# A helical minibinder against a TerB family protein

The target is a TerB family tellurite resistance protein from Oscillatoriales, or possibly one domain of it. The binding site is a strongly acidic stretch of helices and a connecting loop, with a few hydrophobic side chains among the carboxylates.

Target sequence: MEPNLDKTLLAFLLALYHLEPKLTDDELYALEELGEALDDEWVGEELNLIADIEAIAAANPTLNQLYQEALTKLAPLNLEQLHQGLPSPAQLEALLGVSATSRGYVPQGEPTQKTNEVVNLSRMVMTRDRPEKDVKKIDELGRYWELPPVPMF

The starting minibinder, 66 residues long: QSLIEQIRLKMRRRAIRQAIKRALANGEDALAVLMRLFRETTNPEIRAFIQRQYIRVQRHLARKNQ

Here is the predicted structure of the unmutated complex.
């Protein structure tokens, strides 16, 4: 089993997308902290971030069930397939009402840290007041779950 | 900046996040912990990080008291 931050994050977002109960205040704080870590210098922190994500899921049985189902669905996909169905940054800014560069952004080292679509999506969702509500605005996540993992081309 | 210094900064931020998490879980004064850590560090990146965490914790505690 090889750790993969992109799969872990996307599976967690899909779990949030399908979650019906509200998150608790402690869960909201944990997600905001995770979003802060993703906005910080996260390169080299992948295993710690994966562990943090899984701890949040493990503490909430409903969320964890959805998370494990999402992991199973994402398991056969490669990185290109994981990213192919995601909205662009401009679409996310329009949907969530935030600028990708306006919430305490500090220029960091390599730009590739800021261009990972799954990480950017996760950061933008996890720092919302109600991530479990705002994630549902991203229609691509709902259809992503129901479409074949490999797009027809 | 050297790779060693980048690693030290990342480890320091992680340690601070864990200290906050422990303080909140134990019902301790996380804001006091952050103030002490701020006084103890001179690195401007870590000081800025601590200030951001202070605001986050302050906001979180205000929400729980509503």
């Amino acid at each position: 089993m090889e750790p993969n931050l992109d799969k872990t994050l996307l599976a967690f977002l899909l779990a949030l997308y399908h979650l019906e109960p509200k998150l608790t205040d402690d869960e909201l704080y944990a997600l905001e902290e995770l979003g802060e870590a993703l906005d910080d210098e996260w390169v080299g922190e992948e295993l710690n971030l994966i562990a943090d994500i899984e701890a949040i899921a493990a503490a909430n049985p409903t969320l964890n069930q959805l998370y494990q189902e999402a992991l199973t669905k994402l398991a056969p996909l490669n990185l290109e397939q994981l990213h192919q169905g995601l909205p662009s940054p401009a679409q996310l800014e329009a949907l969530l009402g935030v600028s990708a560069t306006s919430r305490g952004y500090v220029p960091q080292g390599e730009p590739t840290q800021k261009t990972n679509e799954v990480v950017n999506l996760s950061r933008m969702v996890m720092t919302r007041d109600r991530p479990e509500k705002d994630v549902k605005k991203i229609d691509e996540l709902g259809r992503y779950w129901e479409l074949p993992p490999v797009p027809m081309f | 900046q050297s790779l060693i210094e980048q690693i030290r900064l990342k480890m320091r931020r992680r340690a601070i996040r864990q200290a906050i998490k422990r303080a909140l879980a134990n019902g301790e004064d996380a804001l006091a912990v952050l103030m002490r850590l701020f006084r103890e560090t001179t690195n401007p990146e870590i000081r800025a990080f601590i200030q951001r965490q202070y605001i986050r914790v302050q906001r979180h505690l205000a929400r729980k008291n509503q």

The binder's helix 1 lies along the target loop from Asp40 to Glu45 and reaches the helices on either side. Its helix 3 faces the target between Asp26 and Glu36, including the ring of Tyr29.

All structures and outcomes here are computed predictions, untested by experiment. Each round mutates the baseline, meaning the best binder so far.

## Helix 1 and the acidic loop

Round 1 makes Arg14→Lys in helix 1. The arginine forms a salt bridge with target Glu45 and both rests against and hydrogen-bonds to target Asn48. Predicted affinity is about unchanged, and the baseline stays. Lysine keeps the bridge but lets go of Asn48, which suggests that charge is the more useful feature here.

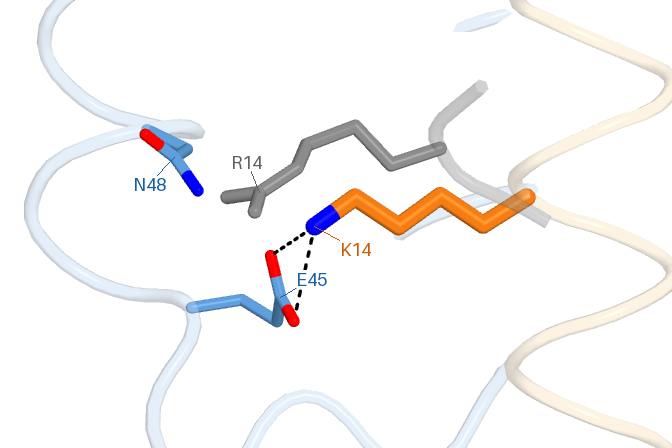
Arg14→Lys beside target Glu45 and Asn48, with the old side chain gray, the new one orange and target residues blue. Throughout, dashed lines are the polar contacts of just the one model drawn; the discussion ignores those that don't recur across predictions.

Round 2 moves one turn along, to Arg17→His. This arginine lies across target Glu33 and Ala37 and pairs with Asp40. Predicted affinity falls, so arginine stays. The variant has no reliable docked position, but a short, mostly neutral histidine would plausibly lack both the reach and the charge.

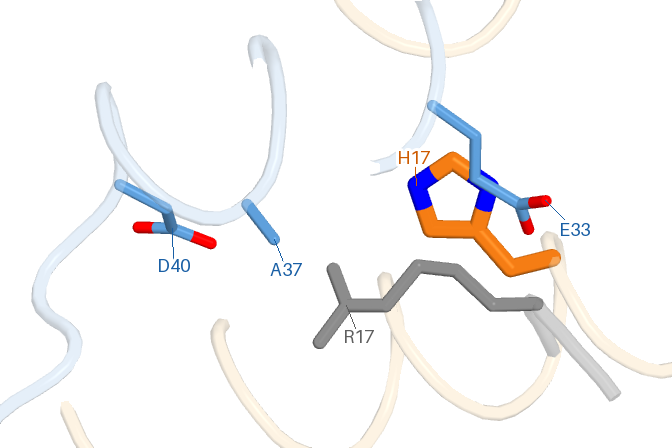
Arg17→His, with target Glu33, Ala37 and Asp40.

Round 3 combines Arg17→Glu, at that same site, with Leu24→Met, whose leucine leans on target Tyr29. The pair lowers predicted affinity and is dropped. Placement is again uncertain. Repulsion between the glutamate and the target's acids is a likely cause, though the methionine's share cannot be separated out.

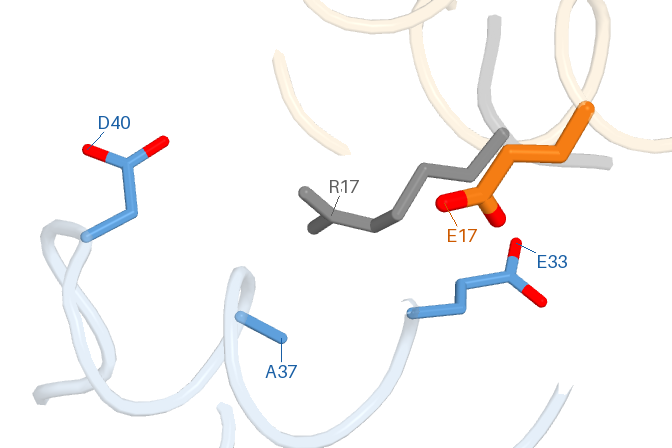
Arg17→Glu, with target Glu33, Ala37 and Asp40.

## Across helices 1 and 3

Round 4 tries Arg13→Ala with Arg56→Thr. Binder Arg13 lies against target Asp40 and pairs with it. Arg56, in helix 3, stretches over target Tyr29, Glu32, Glu33 and Glu36, bridging to Glu32. Predicted affinity falls, and both arginines are retained. No dependable pose emerges; the loss of positive charge probably hurts, but either mutation could be responsible.

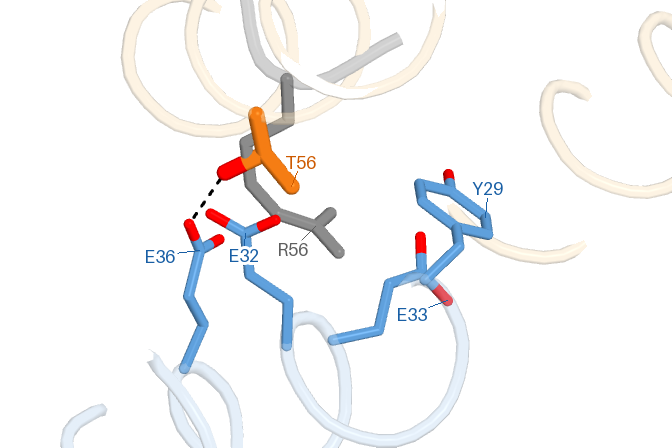
Arg56→Thr among target Tyr29, Glu32, Glu33 and Glu36.

Round 5 makes Met11→Lys, at a helix 1 position with no consistent target contact. Predicted affinity rises sharply, and this becomes the baseline. The lysine has no consistent partner in this model either, so direct contacts do not explain the gain. Longer-range attraction to the acidic surface is one possibility.

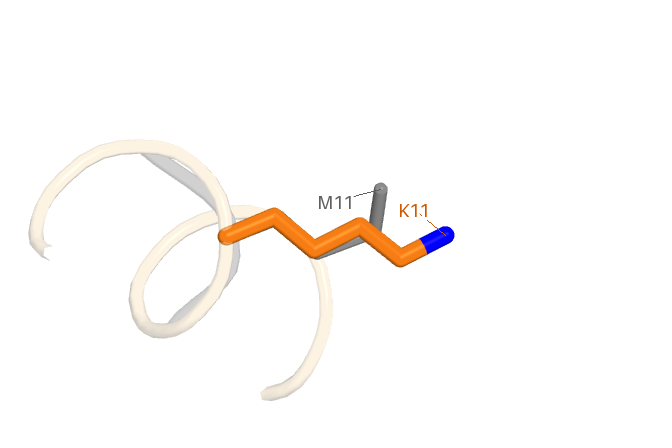
Met11→Lys, with no target residue near enough to draw.

## Helix 3 and the target's acidic helix

Round 6 pairs Arg56→His with Arg59→Asn. In the current baseline, Arg56 covers target Tyr29, Glu32 and Glu33, hydrogen-bonds to the Tyr29 backbone, and bridges to Glu32 and Glu36. Binder Arg59 also pairs with Glu32. A steep fall in predicted affinity rules the pair out. The complex cannot be modelled with confidence, perhaps because neither replacement can supply those long, charged links.

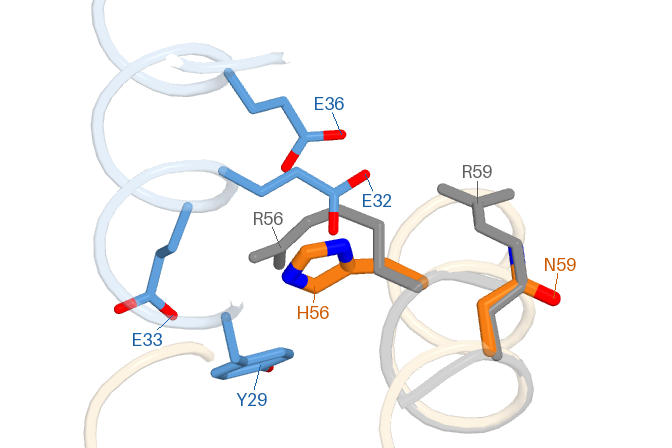
Arg56→His and Arg59→Asn, laid onto the earlier design's pose, with target Tyr29, Glu32, Glu33 and Glu36.

In round 7, Gln53→Arg replaces a glutamine that hydrogen-bonds to target Glu36. Predicted affinity falls a long way, and the baseline stands. There is no trustworthy pose to inspect, but another arginine might crowd or repel binder Arg56, one turn away. Added positive charge evidently does not help everywhere.

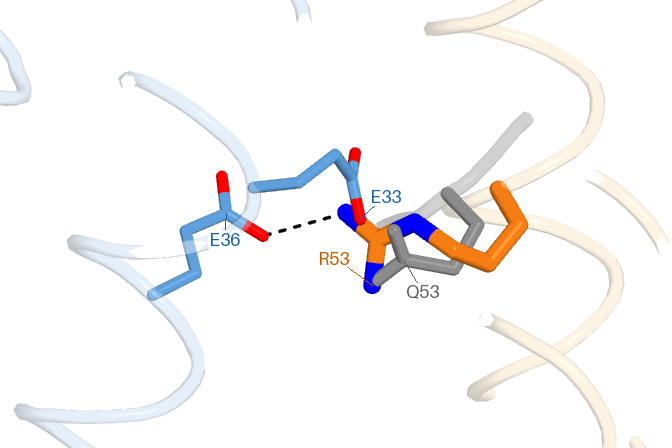
Gln53→Arg near target Glu33 and Glu36.

Round 8 tests Phe49→Glu, where the ring only grazes target Glu36 and Asp40. The result is a large fall in predicted affinity, so phenylalanine remains. The variant's position is unresolved. A carboxylate would probably be repelled here, and the ring itself may matter more than its light contact implies.

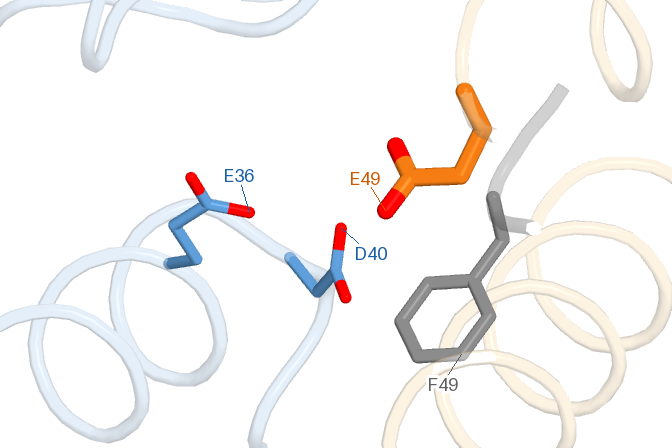
Phe49→Glu near target Glu36 and Asp40.

Round 9 makes Arg56→Ser alone, at the position spanning target Tyr29, Glu32, Glu33 and Glu36. Predicted affinity falls heavily, and the mutation is discarded. Although no convincing pose results, this round isolates Arg56. Like threonine and histidine, serine presumably cannot replace a side chain that offers both a long packing surface and a charged tip.

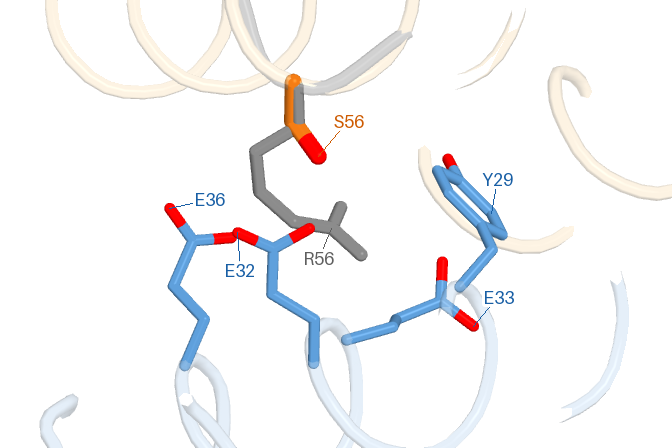
Arg56→Ser, laid onto the earlier design's pose, with target Tyr29, Glu32, Glu33 and Glu36.

## The contact face of helix 1

Round 10 makes Lys10→Ala. The lysine lies against target Glu41 and Glu45 and hydrogen-bonds to the backbone of Val43. Predicted affinity rises, and Ala10 joins Lys11 in the baseline. Alanine sits against target Trp42 and Glu45, while binder Leu3 and Ile7 now meet target Val43, although binder Arg13 loses its bridge to Asp40. The smaller side chain seems to let the start of the helix settle onto the loop's hydrophobic residues.

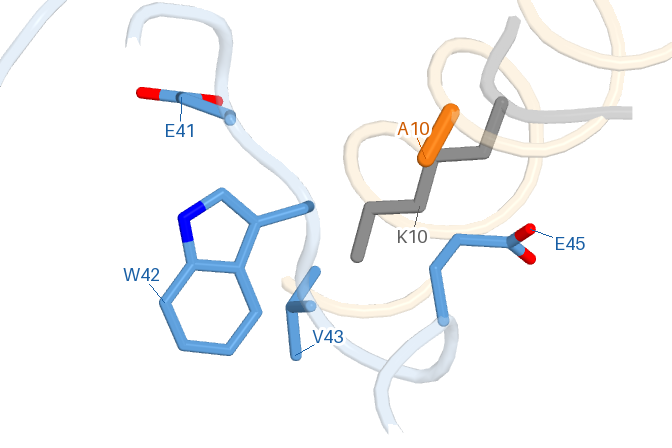
Lys10→Ala beside target Glu41, Trp42, Val43 and Glu45.

Round 11 combines Gln1→Met, at the binder's unengaged N-terminus, with Arg14→Leu. By now Arg14 rests on target Asn48 and pairs with Asp52. Predicted affinity falls steeply, and neither mutation is kept. Leucine only brushes target Glu45 and Asn48. Binder Lys21 takes over the Asp52 bridge, but binder Ile7 and Arg63 lose touch with target Val43 and Asp25, respectively. Since lysine was tolerated at position 14, lost charge is the likelier cause, though it is not isolated.

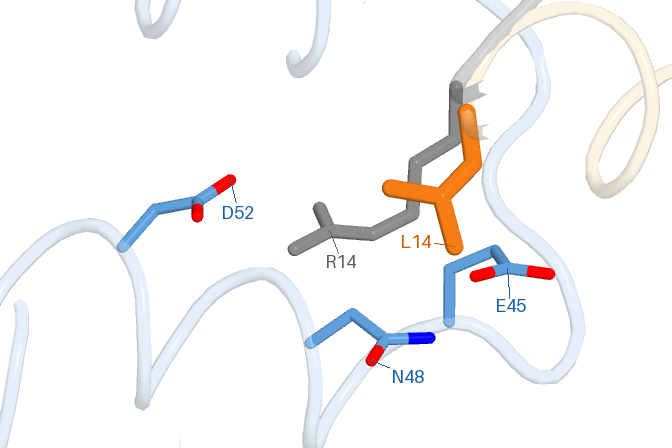
Arg14→Leu, with target Glu45, Asn48 and Asp52.

Round 12 tries Arg17→Lys, where the arginine currently lies over target Glu33 and Ala37. Predicted affinity falls, leaving the baseline as it is. Lysine holds Glu33 but loses Ala37, and new salt bridges from binder Arg13, Arg14 and Arg56 do not compensate. Position 17 appears to need arginine's shape and reach as well as its charge.

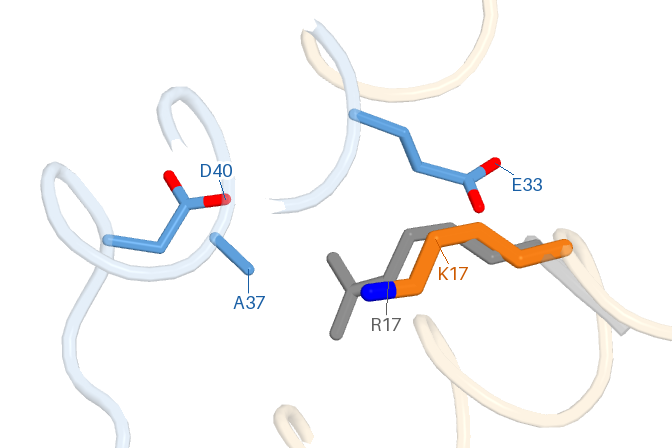
Arg17→Lys, with target Glu33, Ala37 and Asp40.

## Along helix 3

Round 13 brings Ala19→Ile together with Gln53→Leu. Ala19, in helix 1, has no regular target partner, and Gln53 now only skims target Glu36. Predicted affinity rises, and both mutations enter the baseline.

Ile19 remains off the interface, while Leu53 lightly touches target Tyr29 and Glu33. Binder Arg13 regains its Asp40 bridge, and binder Arg17 and Arg56 both pair with target Glu33. In exchange, Arg17 gives up its packing against Glu33, and Arg56 leaves Tyr29. The gain may reflect these rearranged arginines or a steadier binder fold, and neither mutation can be credited alone.

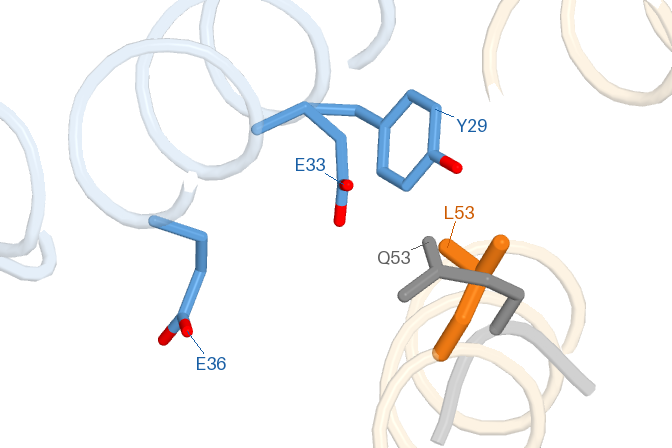
Gln53→Leu near target Tyr29, Glu33 and Glu36.

Round 14 changes that lightly engaged leucine, Leu53→Phe, along with Ile55→Pro at a position without lasting target contact. Predicted affinity holds roughly level, so the baseline is unchanged. The ring lies on target Glu33 and proline finds no partner. Binder Ala10 and His60 gain contact with target Trp42 and Asp26, respectively, while binder Arg17 loses its Glu33 bridge and Val57 leaves target Tyr29. These shifts may cancel, though they do not explain why a proline is tolerated within a helix.

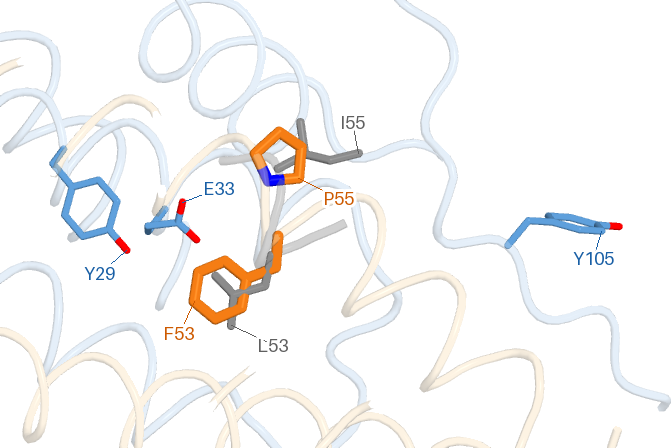
Leu53→Phe and Ile55→Pro, with target Tyr29, Glu33 and Tyr105.

In round 15, Lys64→Met replaces a lysine near the end of helix 3 that pairs with target Asp26. There is little change in predicted affinity, and lysine stays. Methionine grazes target Asp25 and Asp26, and binder Arg63 comes to rest on Asp25. This peripheral salt bridge looks dispensable.

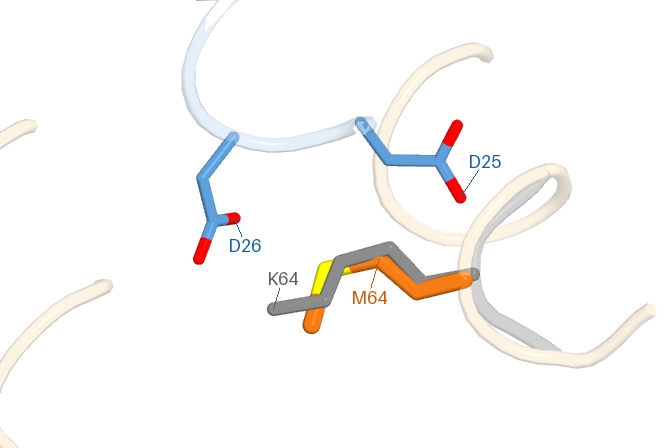
Lys64→Met beside target Asp25 and Asp26.

Round 16 makes Phe49→His, where the ring now just reaches target Asp40. Predicted affinity falls sharply, and histidine is not adopted. It makes only glancing contact with target Glu36. Binder Arg17 and Arg56 lose their bridges to Glu33 and rest against target Glu33 and Tyr29, respectively. Taken with the glutamate result, this suggests that a large nonpolar ring supports the local structure that positions the arginines.

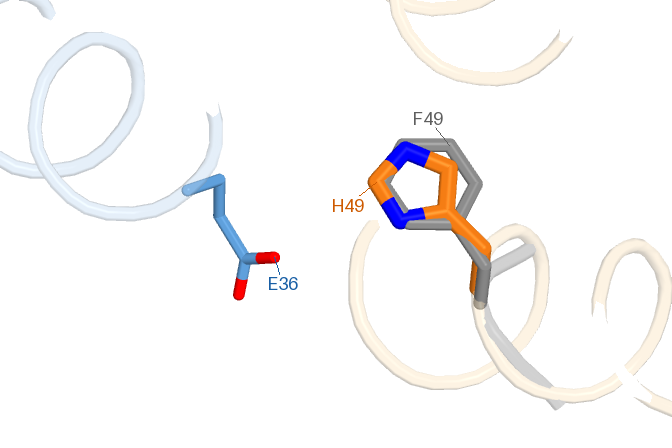
Phe49→His near target Glu36, with the old binder laid onto the new pose.

## Around target Asp40 and Tyr29

Round 17 tests Arg13→Met. The arginine lies against target Asp40, pairs with it and hydrogen-bonds to the Glu41 backbone. Predicted affinity scarcely moves, and the baseline holds. Methionine covers Asp40 and Glu41, binder Leu9 and Ala10 also meet Glu41, and binder Gln6 reaches target Val43. This packing may offset the losses, which include binder Ile7's contact with Val43 and Arg17's bridges to target Glu33 and Asp40.

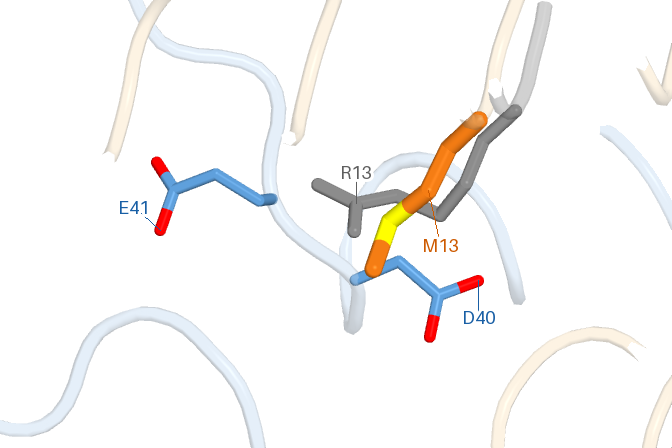
Arg13→Met beside target Asp40 and Glu41.

Round 18 makes His60→Tyr in helix 3, where histidine rests against target Tyr29. With predicted affinity about the same, histidine is retained. Tyrosine preserves that contact and adds a hydrogen bond to target Asp26, which may be worth little in competition with water.

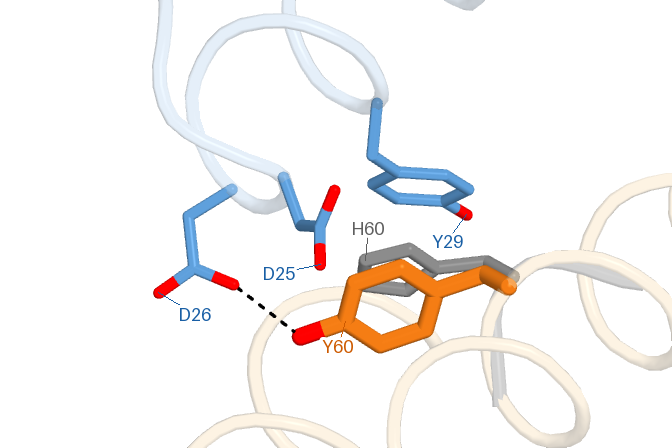
His60→Tyr, with target Asp25, Asp26 and Tyr29.

Round 19 combines Gln6→Arg and Ala10→Ser in helix 1, where the old residues touch target Glu41 and Glu45, respectively. Predicted affinity is essentially level, and neither is carried forward. Arg6 lies on Glu41 and forms a salt bridge with it. Ser10 meets target Trp42 and hydrogen-bonds to the backbone at Glu41 and Val43. Losses elsewhere may balance this: binder Arg13 and Arg17 lose their respective bridges to target Asp40 and Glu33, and binder Val57 leaves Tyr29.

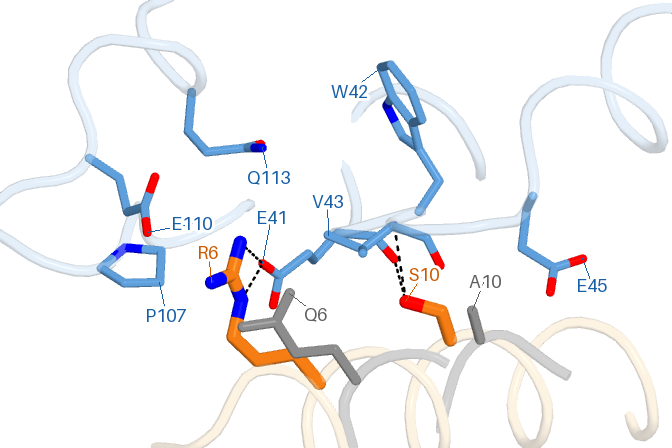
Gln6→Arg and Ala10→Ser, with target residues including Glu41, Trp42, Val43 and Glu45.

## The whole interface

The best design is the one from round 13, carrying Lys10→Ala, Met11→Lys, Ala19→Ile and Gln53→Leu. Its predicted affinity is far above that of the start, and its interface is modelled with confidence. In this model, binder Lys11 does form a salt bridge with target Glu45.

Final sequence: QSLIEQIRLAKRRRAIRQIIKRALANGEDALAVLMRLFRETTNPEIRAFIQRLYIRVQRHLARKNQ

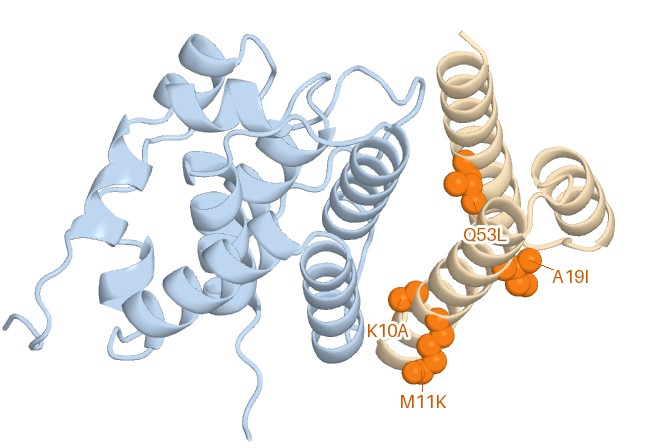
The final complex, with the target pale blue, the binder pale orange and side chains that differ from the start as orange spheres.

## What this target wants

The predictions favor long, positive side chains placed precisely over the target's carboxylates. The clearest are binder Arg17, spanning target Glu33, Ala37 and Asp40, and binder Arg56, over target Glu32, Glu33 and Glu36. Lysine is favored over methionine at binder position 11, and either arginine or lysine serves at 14.

Around these charges, the models prefer a small residue at binder position 10, with Leu3 and Ile7 against target Val43, and they favor keeping phenylalanine at 49. Leucine at 53 and isoleucine at 19 are supported as a pair. Binder Leu24, Val57 and His60 surround target Tyr29, and there is room for tyrosine at 60 or methionine at 13 or 64.

The predictions argue against acidic residues facing this site, replacements for Arg17 or Arg56, polar residues at 49 and, less certainly, loss of the charge at 14. They also discourage adding positive charge indiscriminately: even against so acidic a surface, they prefer alanine to lysine at 10 and an uncharged side chain to arginine at 53.